Researcher: The target is a DUF3168 domain-containing protein from Arcobacteraceae.

Target sequence: MAIDKAKAKVKKILSLDLIDAVGIINTQGNYIYLVGTRREDTLNTKYTFAISIMGHSLVGSSESSEQLLEQALKEIYDYEVGTAKDLEVSSKLVEFEELLGYVVTLSLIETTK

Starting antibody Fv, numbered sequentially along each chain: VH: QVQLVQSGAEVKKPGSSVKVSCKASGGTLLFYSISWVRQAPGQGLEWMGWIVSLFNLENYAQKFQGRVIITADESSNTAYMELNSLKSEDTAVYYCAKAPIFDKETGANVLNNPLDIWGQGTMVTVSS VL: DIVLTQTPLSLPVSLGDQASISCRSSQSLLDSDGNNYLHWYLQKPGQSPKLLIYKASNRDSGVPDRFSGSGSGTDFTLKISRVEAEDLGVYFCSQSSEFGGYTFGAGTKLELK

Modeller: All the structures and binding outcomes here are computed, and none is measured.

Researcher: The first design has leucine in place of VH Phe55. This CDR-H2 residue packs against the target's Tyr33, Val35, Ala50 and Val103 and makes a backbone hydrogen bond with Thr105. Does the mutation hurt binding?

Modeller: Yes, predicted binding falls sharply, and no reliable pose emerges. Leucine is still hydrophobic, but it probably cannot cover this patch of strand residues as a broad, flat ring does.

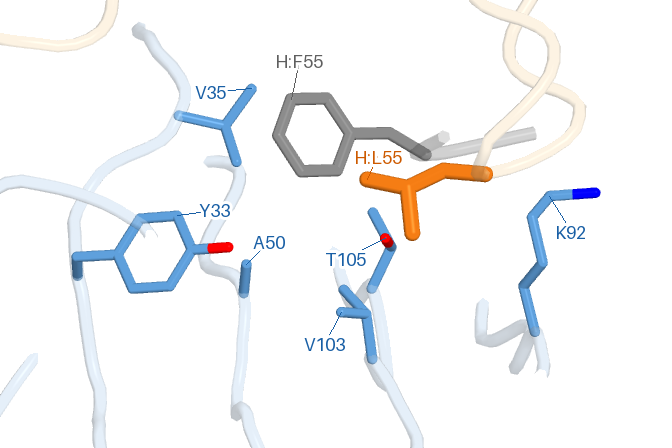
Leucine replacing VH Phe55, overlaid on the parent pose by target Tyr33, Val35, Ala50 and Val103, with the old side chain gray, the new orange and the target blue. Only one of the repeated predictions is pictured each time, with dashes for its possible hydrogen bonds; the text counts only contacts that most of the models share.

Researcher: Next come glutamate in place of VH Ala108, which rests on target Val22, and aspartate in place of VL Glu98, which grazes target Val35, Gly36 and Thr37. Better binder or worse?

Modeller: Much worse, by prediction, with no dependable placement on the target. A charge beside a valine could be costly, but this design cannot separate the two mutations.

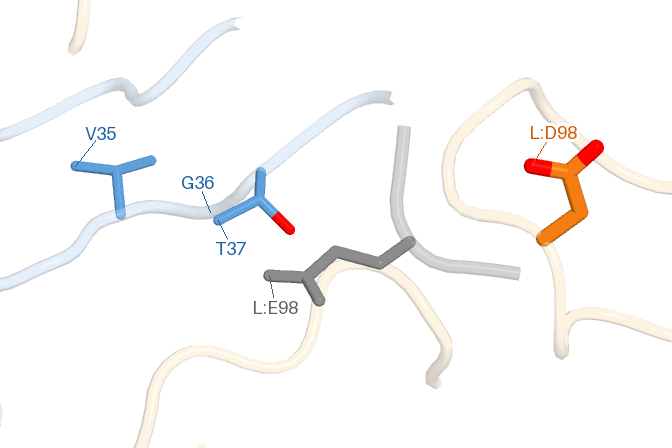
Aspartate replacing VL Glu98, overlaid on the parent pose near target Val35, Gly36 and Thr37.

Researcher: Take glycine in place of VH Ser53, which has a backbone hydrogen bond with target Lys92, and asparagine in place of VH Leu111, which brushes target Val35. True or false: this binds less well than the parent sequence.

Modeller: True, it is predicted to bind far less well, and its pose is uncertain. Glycine may loosen CDR-H2, while asparagine puts a polar group near a hydrophobic residue. Either could be responsible.

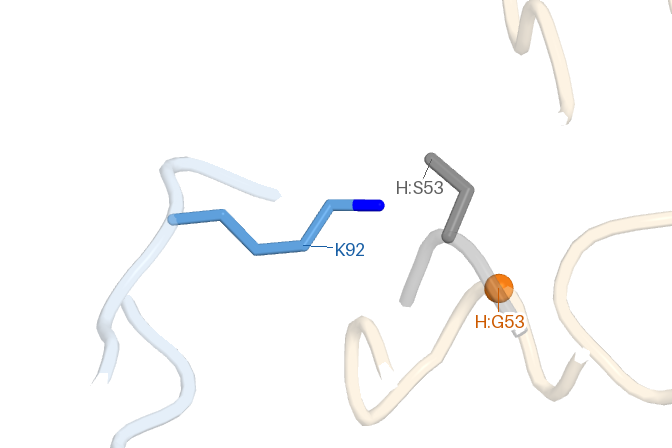
Glycine replacing VH Ser53, with target Lys92.

Researcher: VL Phe99, in CDR-L3, lies against target Gly36, Thr37, Arg38 and Thr48. Is aspartate in its place bad news?

Modeller: Yes, modelled binding suffers badly, and no convincing complex forms. Aspartate might seem a natural partner for Arg38, but the ring's packing across the strand probably matters more than a possible charge pair.

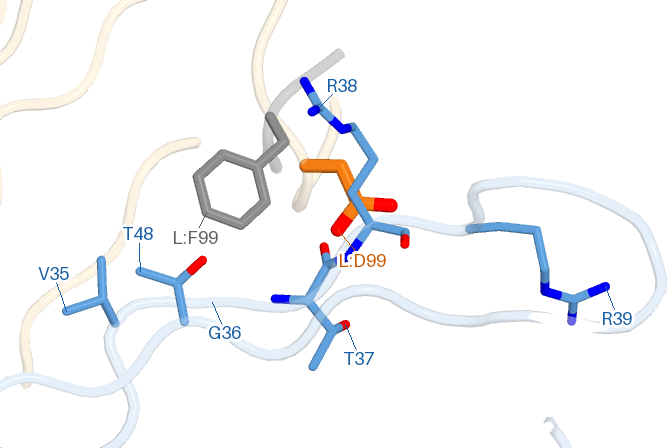
Aspartate replacing VL Phe99, overlaid on the parent pose among target Gly36, Thr37, Arg38 and Thr48.

Researcher: Now tryptophan in place of VH Phe31, which sits on target Phe96, and tyrosine in place of VH Asn109, which packs on target Tyr33 and bonds backbone to backbone with Val22. Do they hurt?

Modeller: No, predicted binding is essentially unchanged. Trp31 keeps the Phe96 contact, and Tyr109 meets target Gly23, Ile25 and Tyr33 but lacks the Val22 bond. VH Leu54 also leaves target Ile24, and VH Phe55 loses its Tyr33 packing and Thr105 bond. Gains and losses may cancel, and the parent sequence stays.

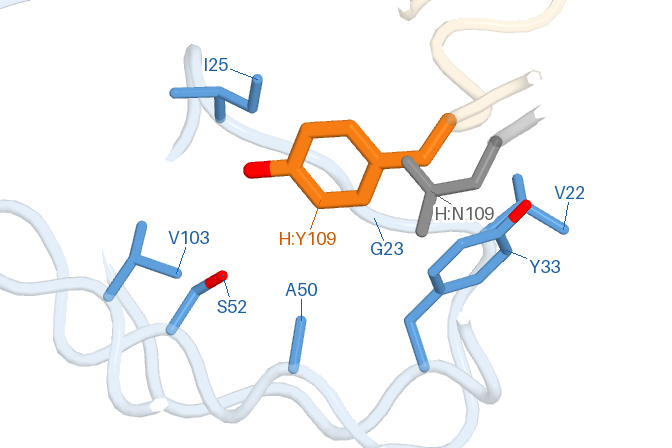
Tyrosine replacing VH Asn109, near target Val22, Gly23, Ile25 and Tyr33.

Researcher: VH Asn56 hydrogen-bonds to target Ser90 and Lys92 and packs against Ser90. Does glutamine in its place make a better or a worse binder?

Modeller: A far worse one in the prediction, without a trustworthy pose. The amide is the same, so the extra methylene likely carries it beyond its partners.

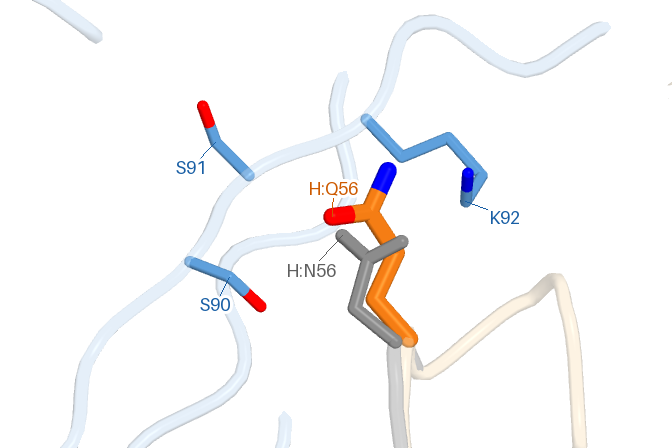
Glutamine replacing VH Asn56, overlaid on the parent pose beside target Ser90, Ser91 and Lys92.

Researcher: Consider serine in place of VH Lys104, which has no consistent target contact, with glutamate again in place of VH Ala108, next to target Val22. True or false: binding falls below that of the parent sequence.

Modeller: True, computed binding drops steeply, and the Fv finds no settled position. Both designs containing Glu108 fare poorly, which casts suspicion on it, though neither has it alone.

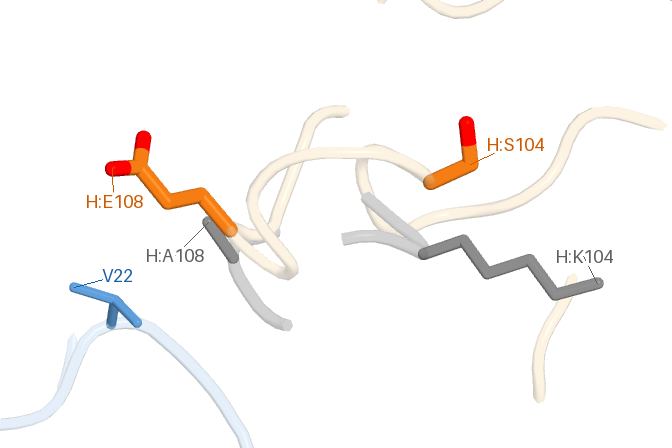
Glutamate replacing VH Ala108 and serine replacing VH Lys104, overlaid on the parent pose with target Val22.

Researcher: VH Asn59 only skims target Arg38. Is tryptophan in its place bad news?

Modeller: Yes, expected binding is much weaker, and the docking is unresolved. So light a contact hardly explains that. The bulky ring may simply not fit.

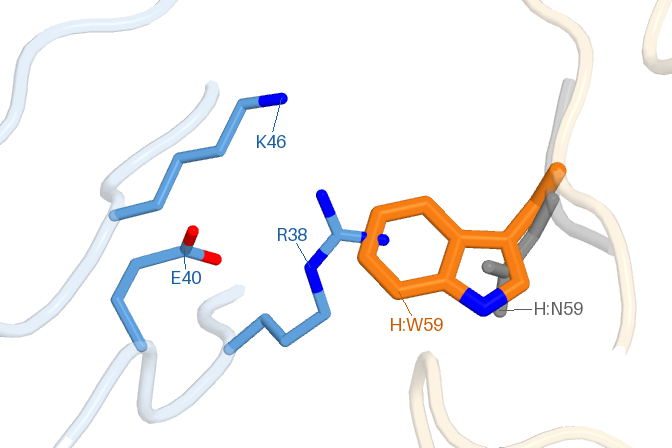
Tryptophan replacing VH Asn59, overlaid on the parent pose near target Arg38, Glu40 and Lys46.

Researcher: What about serine in place of VL Glu98 and leucine in place of VL Phe99? The glutamate grazes target Val35 to Thr37, and the ring covers Gly36 to Arg38 and Thr48. Does the pair hurt?

Modeller: Yes, it greatly weakens predicted binding and leaves no credible pose. Losing the ring is a plausible cause, as with aspartate there, but the serine may contribute.

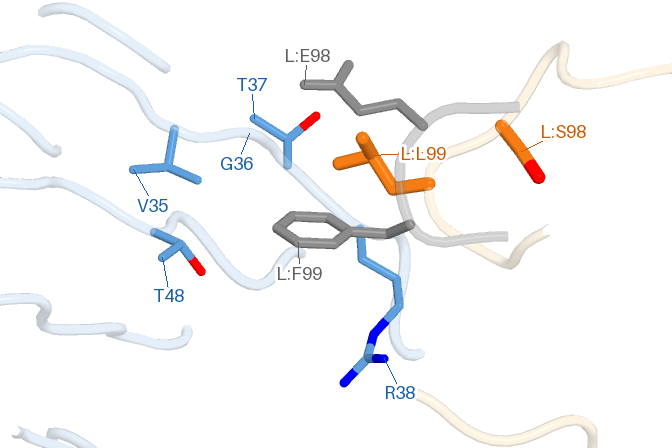
Leucine replacing VL Phe99 and serine replacing VL Glu98, overlaid on the parent pose along target Val35 to Arg38 and Thr48.

Researcher: Now aspartate in place of VL Glu98 by itself, at that light contact with target Val35, Gly36 and Thr37. Better or worse?

Modeller: Better, as modelled, and this becomes the parent sequence. Asp98 touches the same residues just as lightly. Elsewhere, VH Leu111 now packs on target Val35, while the contact of VH Leu54 with target Ile24 and the bond of VH Phe55 with target Thr105 disappear. The shorter side chain may let the loops settle differently, though the contacts give no clear explanation. The result also points to VH Glu108 as the problem in their earlier pairing.

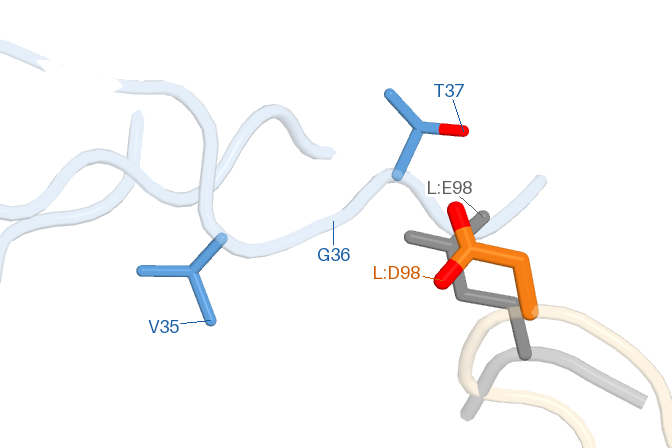
Aspartate replacing VL Glu98, beside target Val35, Gly36 and Thr37.

Researcher: On that background, take phenylalanine in place of VH Asn56, the partner of target Ser90 and Lys92, and tyrosine in place of VL Phe99, now resting on target Thr37 and Arg38. True or false: this binds less well than the parent sequence.

Modeller: True, predicted binding is far poorer, with no well-defined complex. Phenylalanine cannot supply the amide's hydrogen bonds, which fits a need for asparagine there. The tyrosine's own effect remains unknown.

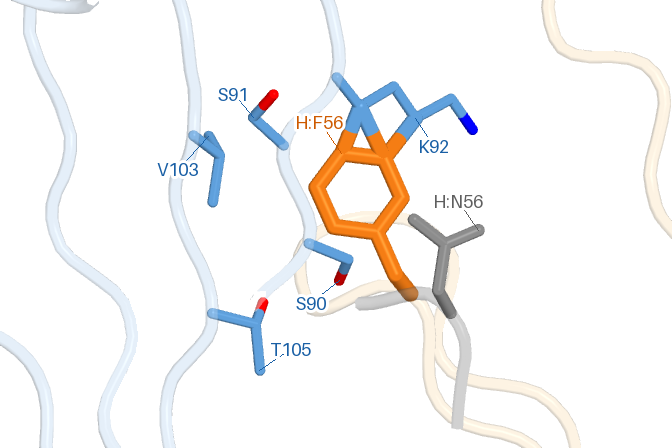
Phenylalanine replacing VH Asn56, near target Ser90, Ser91 and Lys92.

Researcher: Is threonine in place of VH Ser53, at the backbone hydrogen bond with target Lys92, bad news?

Modeller: Yes, computed binding suffers heavily, and the pose becomes unreliable. Threonine keeps the hydroxyl, but its branch may crowd or reshape the loop. Together with the glycine design, this suggests CDR-H2 depends on a precise local shape.

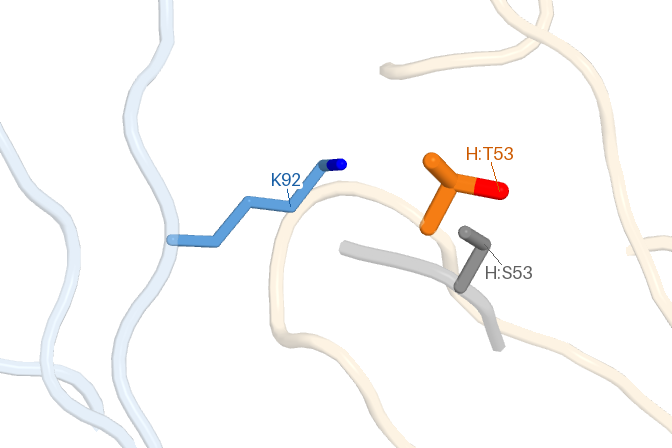
Threonine replacing VH Ser53, with target Lys92.

Researcher: Next are proline in place of VH Val110 and arginine in place of VL Tyr102. Neither original residue keeps a regular contact with the target. Do these hurt?

Modeller: No, they help predicted binding, and both join the parent sequence. Pro110 packs on target Val35, while Arg102 still makes no lasting contact. VH Asn56 loses its bond to target Ser90, and VH Asn109 its backbone bond to target Val22. VH Glu74 stops packing on target Lys92 but keeps their salt bridge. Proline may stiffen CDR-H3 while adding hydrophobic contact, but the gain belongs to the pair.

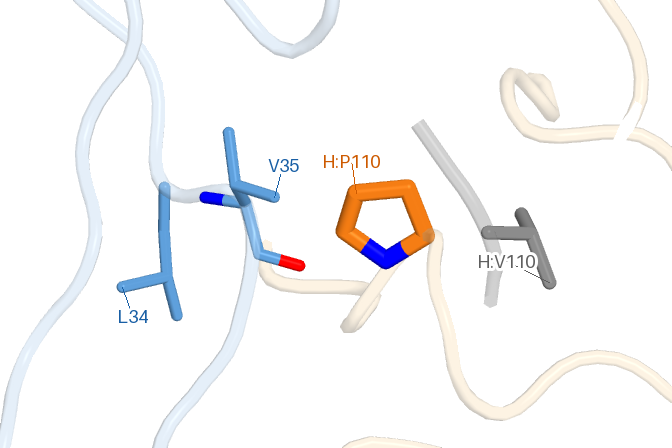
Proline replacing VH Val110, near target Leu34 and Val35.

Researcher: Take histidine in place of VH Phe102, which packs on target Gly23 and Ile24, and leucine in place of VL Phe99, which covers target Gly36, Thr37, Arg38 and Thr48 and bonds backbone to backbone with Thr37. Better or worse?

Modeller: Much worse, according to the prediction. His102 leaves Ile24 and only brushes Gly23. Leu99 keeps the backbone bond and most of the packing, but no longer reaches Thr48. Both sites lose nonpolar coverage, so either or both may explain the drop.

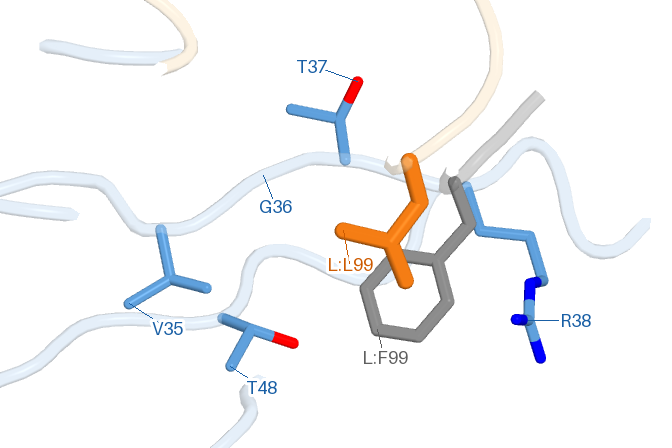
Leucine replacing VL Phe99, among target Gly36, Thr37, Arg38 and Thr48.

Researcher: Which design is best overall?

Modeller: The one carrying VL Asp98, VH Pro110 and VL Arg102. It is predicted to bind far better than the start, with moderate confidence in its interface.

Its sequence is: VH: QVQLVQSGAEVKKPGSSVKVSCKASGGTLLFYSISWVRQAPGQGLEWMGWIVSLFNLENYAQKFQGRVIITADESSNTAYMELNSLKSEDTAVYYCAKAPIFDKETGANPLNNPLDIWGQGTMVTVSS VL: DIVLTQTPLSLPVSLGDQASISCRSSQSLLDSDGNNYLHWYLQKPGQSPKLLIYKASNRDSGVPDRFSGSGSGTDFTLKISRVEAEDLGVYFCSQSSDFGGRTFGAGTKLELK

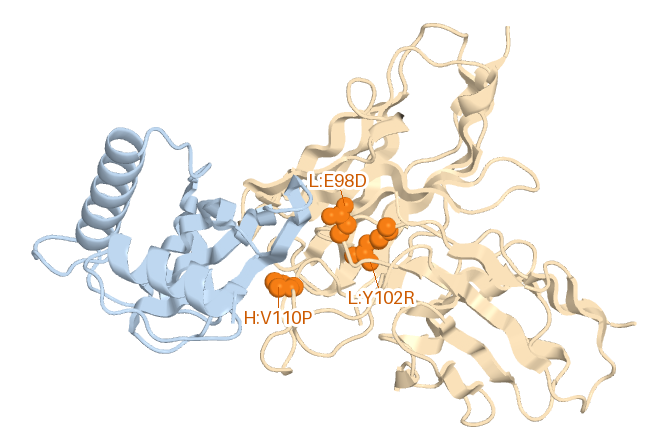
The final complex, with the target pale blue, the binder pale orange and side chains that differ from the start as orange spheres.

Researcher: What does this target want from a binder?

Modeller: The predictions favor aromatic rings across its strands: VH Phe55 on target Tyr33, Val35, Ala50, Val103 and Thr105, and VL Phe99 on target Gly36 to Arg38 and Thr48. Further hydrophobic packing comes from VH Phe102 on target Gly23 and Ile24, VH Phe31 on Phe96, VH Leu54 on Val103, and VH Pro110 and Leu111 on Val35.

The polar contacts seem to need an exact fit. VH Ser53, Asn56 and Glu74 gather around target Lys92, VH Asn59 hydrogen-bonds to target Arg38, and aspartate is preferred to glutamate at VL 98.

The predictions argue against giving up the rings at VH 55 and VL 99, adding bulk at VH 53, 56 or 59, and probably placing a negative charge at VH 108, beside target Val22.